Designing a Minibinder Against a Carboxymuconolactone Decarboxylase-Like Protein

The target was a bacterial carboxymuconolactone decarboxylase-like domain-containing protein: MRMHPVPGRFRAYGPCMTTFQVPQRMNFSAVSPQVFKAVLALDAASREGLDPVLLELVQIRASQINRCAYCIDYHTGDARKAGELEDRIYQLSAWEESSLFTEKERAALALTEAVTLLPEGVSDAVYEEAERHFEEKELAQLIALVFTVNAWNRMNVTTRKTPGTP

The starting binder had 82 residues: NEEIEEYRSYILRALKVLKRVAAKHGIERDPLSVAVERAFSGYDVDSEDDSDFEEDDDDPQYFVDQLEVQLLLAYRELKRAQ

Predicted complex (target, then binder):
């Protein structure tokens, strides 16, 4: 079977990127295409009705916590393409100390961390602050976005998906 | 822009092959791939060059599954570029 892949996202990294290879363990979509297609459908549904800027911050932050290099590359690439400021990306992992994020963004990031870092749970304080900034439908989408990117993170970390590949 | 046109062209070529192969073998399409096809209903799919997608008659179900994965990935990239 011969099939040309989707045009890829190749990125040339800096001059020190020559010596260590991290081999992919499995091509997940080749092995389990039905599950992969279901996650794509979930991904598409979870993005509806959310601010694109907020959406990328949430996805980057979850990916940092889960240590998913593929997902960090993917979502920071999207954020930069959309005009996101470098300092906001650089400070995102320490957003609580940063003055670069709005109260609405901070509420979403706190929720993102709580949902990602289970089993600590999602405290009433975190949830109620999210309720102050997101209408019910919007909050449902945010919750779905978070657990969907977590599913992507787990798939890609487990299989060691190579950053910058389709 | 060129990125959008590249993804659109890839999608149209993939749709042409996908429709033909799925019909030839009686394979049911994933609902999301059908939805993508409807989104492209105004384009002339039959005029596209499909040489990039060679069917493997030994496992047509797997071929359709993989082509649907590629189609859906390309559509996601198109939406992100818009």
């Amino acid at each position: 079977m011969r099939m040309h892949p989707v045009p890829g996202r190749f990125r040339a990294y800096g001059p020190c990127m020559t010596t260590f290879q991290v081999p992919q363990r499995m091509n997940f979509s080749a092995v389990s295409p039905q599950v992969f297609k279901a996650v794509l459908a979930l991904d598409a549904a979870s993005r509806e009705g959310l601010d694109p800027v907020l959406l990328e911050l949430v996805q980057i932050r979850a990916s940092q916590i889960n240590r998913c290099a593929y997902c960090i590359d993917y979502h920071t690439g999207d954020a930069r393409k959309a005009g996101e400021l470098e300092d906001r990306i650089y400070q995102l992992s320490a957003w609580e100390e940063s003055s670069l994020f709005t109260e609405k963004e901070r509420a979403a990031l706190a929720l993102t961390e709580a949902v990602t870092l289970l089993p600590e749970g999602v405290s009433d304080a975190v949830y109620e602050e999210a309720e102050r900034h997101f209408e019910e439908k919007e909050l449902a989408q945010l919750i779905a976005l978070v657990f969907t990117v977590n599913a992507w993170n787990r798939m890609n970390v487990t299989t060691r998906k190579t950053p910058g590949t389709p | 822009n060129e990125e959008i046109e590249e993804y659109r062209s890839y999608i149209l070529r993939a749709l042409k092959v996908l429709k033909r192969v799925a019909a030839k073998h009686g394979i049911e399409r994933d609902p999301l791939s059908v939805a993508v096809e409807r989104a492209f209903s105004g384009y002339d799919v039959d005029s596209e060059d499909d040489s990039d997608f060679e069917e493997d008659d030994d496992d047509p179900q797997y071929f359709v599954d993989q082509l649907e994965v590629q189609l859906l990935l390309a559509y996601r990239e198109l939406k992100r570029a818009q």

The binder's third helix lay across a helical stretch of the target, including P33, F36, K37 and L40, and reached target Y74 and D78. Together with the first helix and a loop, it also met the target's N-terminal segment, around M3 to P7.

All structures and binding effects here came from computational prediction, not laboratory measurement. Each round made swaps in the parent sequence, the best binder up to that point.

1. The first round swapped Y to R at position 7 and L to P at position 73. In the first helix, Y7 had rested on target P7; in the third, L73 had touched target V6 and F36. The variant underperformed in silico and was dropped. It adopted a different pose, with neither new residue in steady contact. Proline may have distorted the helix, though its effect was not isolated.

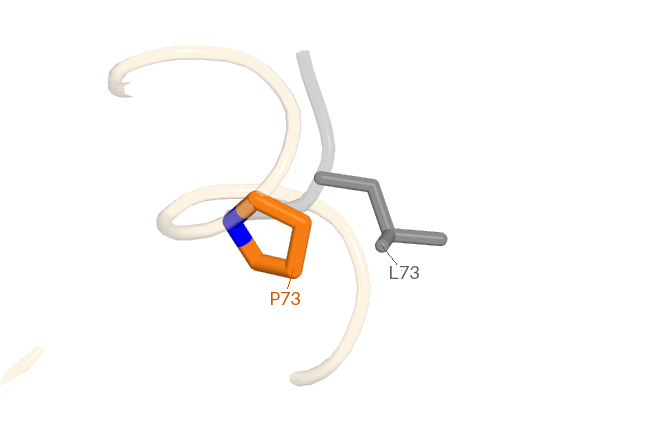
L to P at position 73, with the old binder overlaid on the new pose (old side chain gray, new orange; target residues, blue in other close-ups, are too distant to appear). Dashes in these pictures mark polar contacts in a single prediction; the discussion ignores those that don't recur across predictions.

2. Two third-helix swaps followed, Y to L at position 62 and A to V at position 74. Y62 had touched target M1 and hydrogen-bonded to the backbone of target A30, while A74 had met target V6. The modelled interface improved, and this became the parent sequence. V74 stayed against target V6, while L62 and binder Q66 settled against target P33. Leucine plausibly suited that nonpolar ring, and the gain came despite a lost salt bridge between binder E3 and target K81.

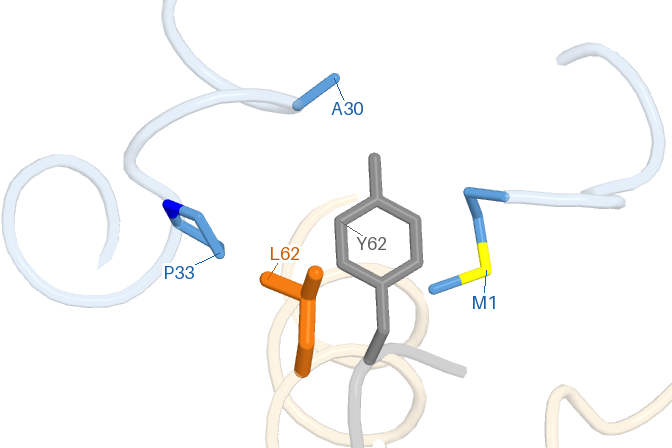
Y to L at position 62, with target M1, A30 and P33.

3. This round combined Y to S at position 7, Q to T at 70 and R to Y at 80. Y7 had contacted target P7 and G8, and Q70 target V6. R80 had engaged target Y74 and K81 and formed a salt bridge with target D78. Predicted affinity was far lower, so the parent stayed. S7 and T70 made no steady contact, and Y80 turned to target R47. Losing both the N-terminal packing and the charge pair probably contributed.

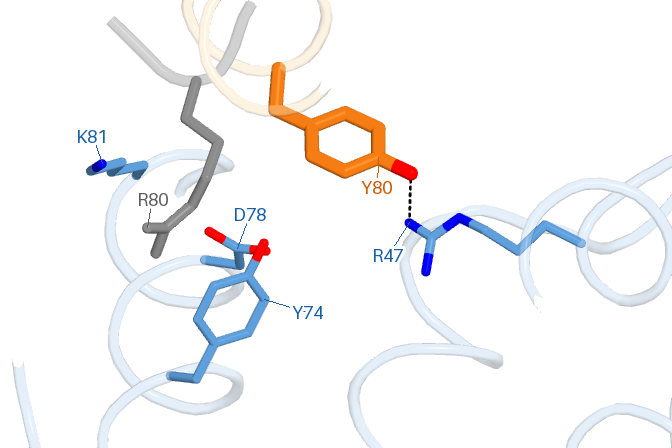
R to Y at position 80, with target R47, Y74, D78 and K81.

4. The swaps were Y to L at position 7 and V to L at 45. Y7 had lain against target P7 and G8, whereas loop residue V45 had no regular partner. Predicted binding was essentially unchanged, and neither swap was kept. Neither leucine held a steady contact, suggesting that the tyrosine's packing was dispensable.

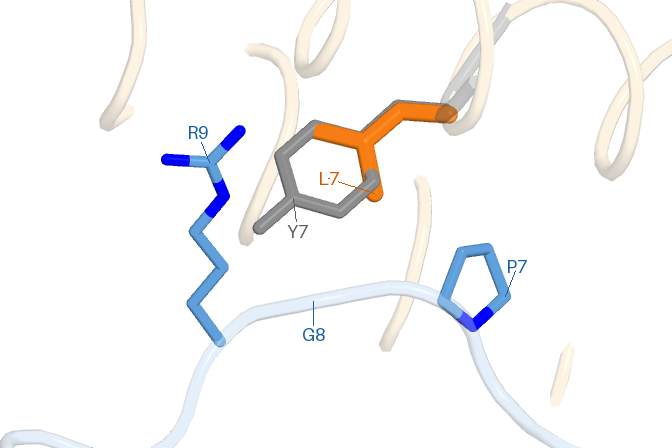
Y to L at position 7, with target P7, G8 and R9.

5. The third helix received D to E at position 65, V to L at 69 and L to V at 73. D65 had touched target P33, hydrogen-bonded to target Q34 and paired with target K37. V69 had nestled among target P33, F36 and K37, with L73 also on F36. The variant underperformed severely in silico and was discarded. It could not be placed reliably on the target, so no contacts explained the cost of these chemically conservative swaps.

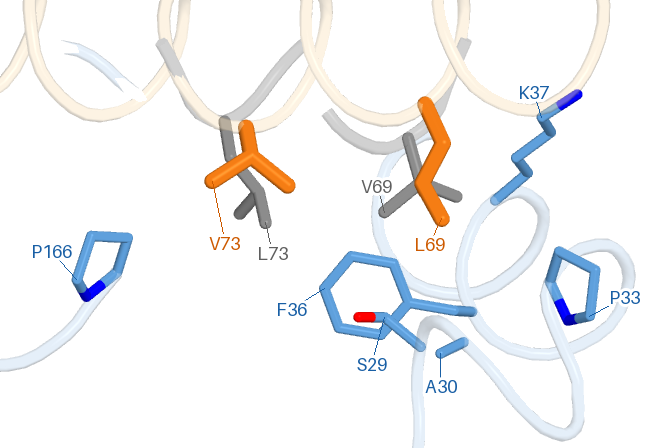
V to L at position 69 and L to V at 73, with target S29, A30, P33, F36, K37 and P166.

6. Next came D to M at position 65 and E to F at 68. Both acids had formed salt bridges with target K37. The modelled interface deteriorated sharply, and the parent was retained. M65 touched target P33 and Q34, and F68 lay against K37, but neither could complement the lysine's positive charge. Binder D30 paired with it instead, apparently an inadequate substitute.

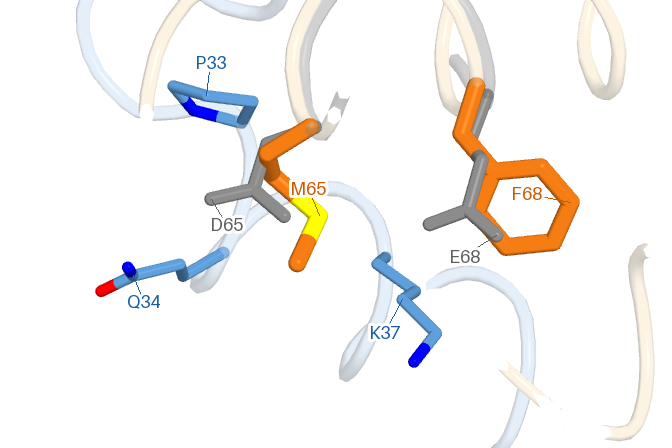
D to M at position 65 and E to F at 68, with target P33, Q34 and K37.

7. This round swapped D to Q at position 52, D to I at 65 and V to F at 74. Loop residue D52 had touched target H4, D65 had bonded to target Q34 and K37, and V74 had met target V6. The set was predicted to weaken binding greatly and was dropped. Q52 and F74 kept the same partners, but I65 made no polar bonds, and binder L62 left target P33. The missing aspartate was a likely cause, although phenylalanine's bulk may have contributed.

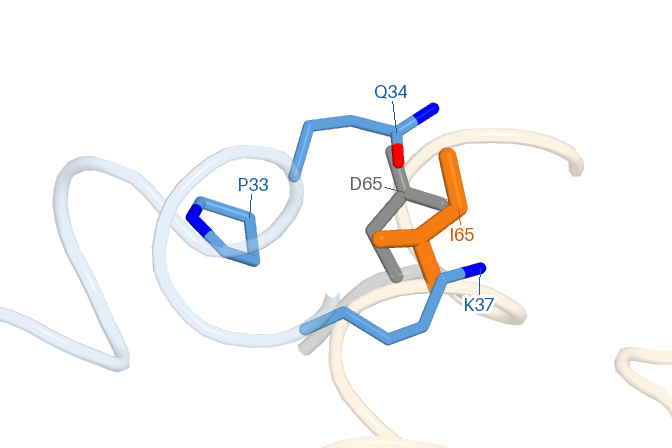
D to I at position 65, with target P33, Q34 and K37.

8. The swaps were E to R at position 3, F to L at 63 and E to Q at 68. E3 had paired with target R9 and E68 with target K37, while F63 had touched target M3. Predicted affinity fell steeply, leaving the parent in place. R3 only grazed target G8 and R9, L63 shifted to target M1, and Q68 scarcely reached K37. The unchanged binder D65 also lost its salt bridge, again hinting that charge pairing at K37 mattered.

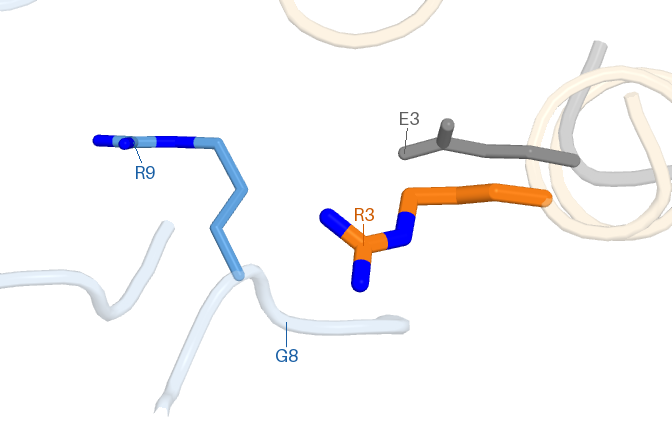
E to R at position 3, with target G8 and R9.

9. Here F to L at position 53 accompanied R to E at 80. Loop residue F53 had leaned on target H4, and R80 had engaged target Y74, D78 and K81. The design underperformed in silico and was set aside. L53 merely brushed target R2. E80 found a salt bridge with target R9 but sat near the negative D78, probably replacing attraction there with repulsion.

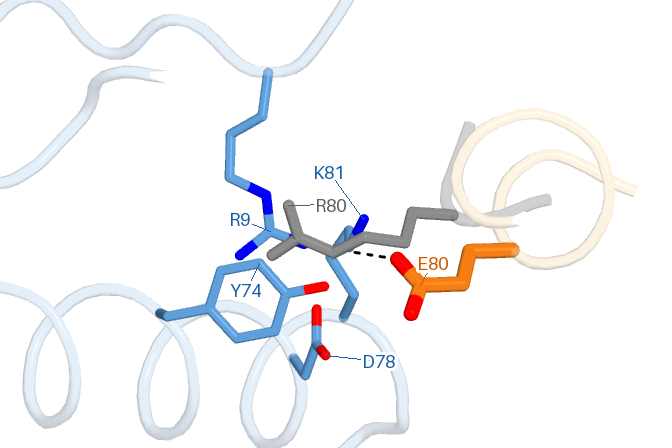
R to E at position 80, with target R9, Y74, D78 and K81.

10. The next pair was V to L at position 69 and R to L at 80. V69 had sat among target P33, F36 and K37, and R80 had paired with target D78. Binding was predicted to be much weaker, and the parent stood. No trustworthy arrangement of the complex emerged. Round 5 had shared both L69 and this result, suggesting that leucine was too large there, though it was never tried alone.

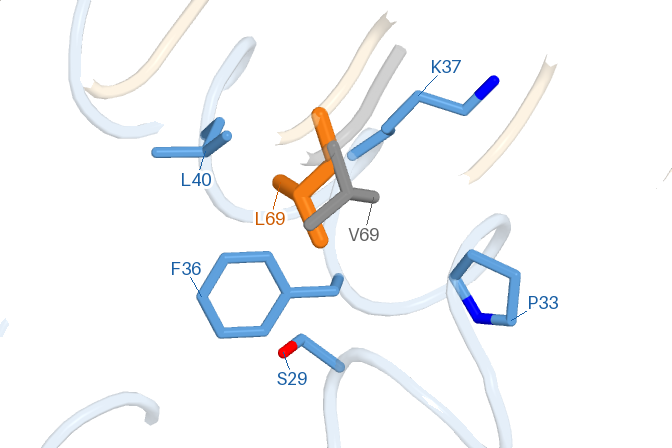
V to L at position 69, with target S29, P33, F36, K37 and L40.

11. This round made D to N at position 56, Q to R at 70 and A to L at 81. D56 had lacked a steady partner, Q70 had touched target V6, and A81 had grazed target K81. Predicted affinity stayed about level, so the parent remained. N56 reached target M1, and L81 still only grazed K81. R70 spread over target M3, P5 and V6 and hydrogen-bonded to the backbone of target H4, yet the added contacts brought no evident benefit.

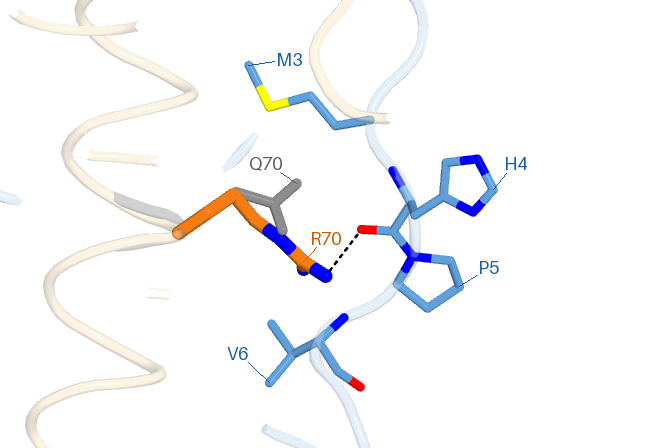
Q to R at position 70, with target M3, H4, P5 and V6.

12. Two side chains were shortened, E to D at position 3 and Q to N at 70. E3 had formed a salt bridge with target R9, and Q70 had rested on target V6. The variant roughly matched the parent in silico and was not adopted. Both new residues fell out of steady contact, implying that neither interaction was essential.

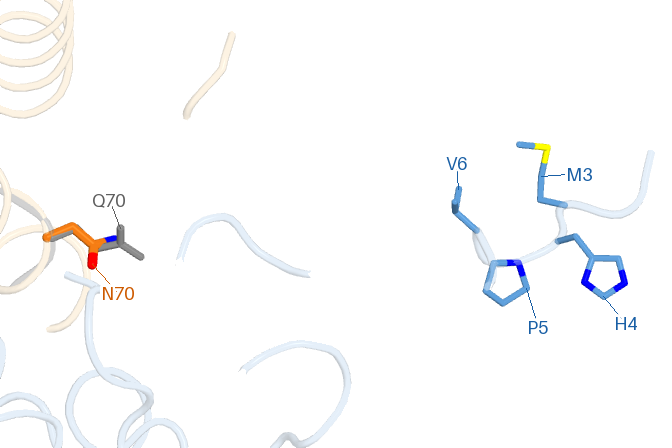
Q to N at position 70, with target M3, H4, P5 and V6.

13. The swaps were L to Q at position 32, L to V at 73 and A to L at 81. In the second helix, L32 had touched target L40 and A41; L73 had met target F36, and A81 had skimmed target K81. This design outperformed the parent sequence in silico and replaced it. Q32 preserved the packing and added hydrogen bonds to the backbone of target K37 and A41. V73 contacted target F36 and P166, while L81 stayed peripheral, making the first two swaps the likelier contributors.

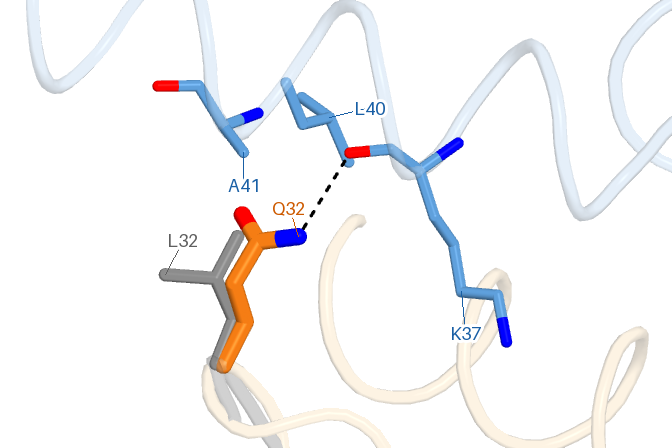
L to Q at position 32, with target K37, L40 and A41.

14. This round paired F to L at position 63 with D to E at 65. In this parent, F63 had no steady contact, while D65 had bonded to target Q34 and K37. The modelled interface deteriorated greatly, and both swaps were discarded. L63 touched target M1. E65 kept the hydrogen bond to Q34 but lost the salt bridge to K37, suggesting that side-chain length mattered as well as charge, though L63 may have shared the blame.

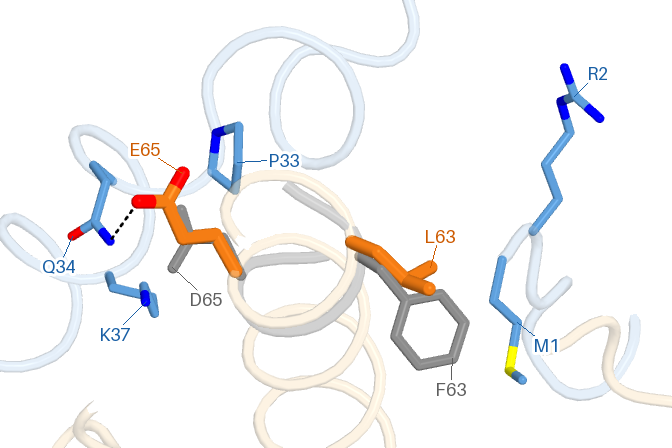
D to E at position 65 and F to L at 63, with target M1, R2, P33, Q34 and K37.

15. The swaps were Y to L at position 7 and V back to A at 74. Y7 had rested on target P7, and V74 had only brushed target V6 and P7. Predicted affinity was higher, and both were kept. L7 held the contact with P7, and A74 settled against V6. Since L7 had appeared neutral in round 4, a closer fit by alanine was a plausible explanation, though the parent had changed meanwhile.

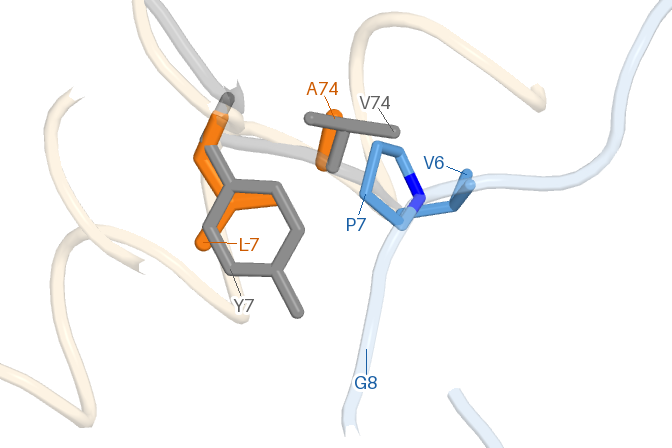
Y to L at position 7 and V to A at 74, with target V6, P7 and G8.

The best design came from round 15. It carried L7, Q32, L62, V73 and L81, had a confidently predicted interface, and far outperformed the start in silico: NEEIEELRSYILRALKVLKRVAAKHGIERDPQSVAVERAFSGYDVDSEDDSDFEEDDDDPQLFVDQLEVQLLVAYRELKRLQ

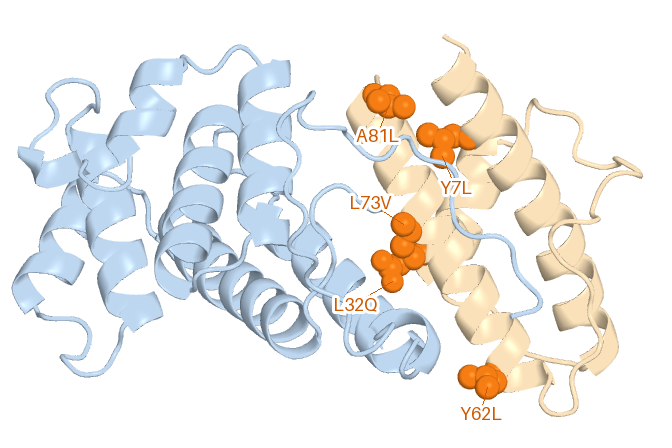
The final complex, with the target pale blue, the binder pale orange and side chains that differ from the start as orange spheres.

For this target, the predictions favored a third helix with well-placed charges: binder D65 and E68 facing target K37, and binder R80 facing target D78. They also favored modest aliphatic side chains along that helix, with L62, V69 and V73 covering target P33 and F36, and a small A74 against target V6. Binder Q32 offered both packing and hydrogen bonds to the target backbone. Binder Y10 and D52 held the target's N-terminal segment in the model, while positions 3, 7 and 70 appeared more tolerant.

Because swaps always came in groups, the lesson for each position remained an inference. The predictions argued against replacing binder D65, even with glutamate, and against removing the negative charge at 68 or the positive charge at 80. They also disfavored designs with leucine at 63 or 69, or with proline at 73.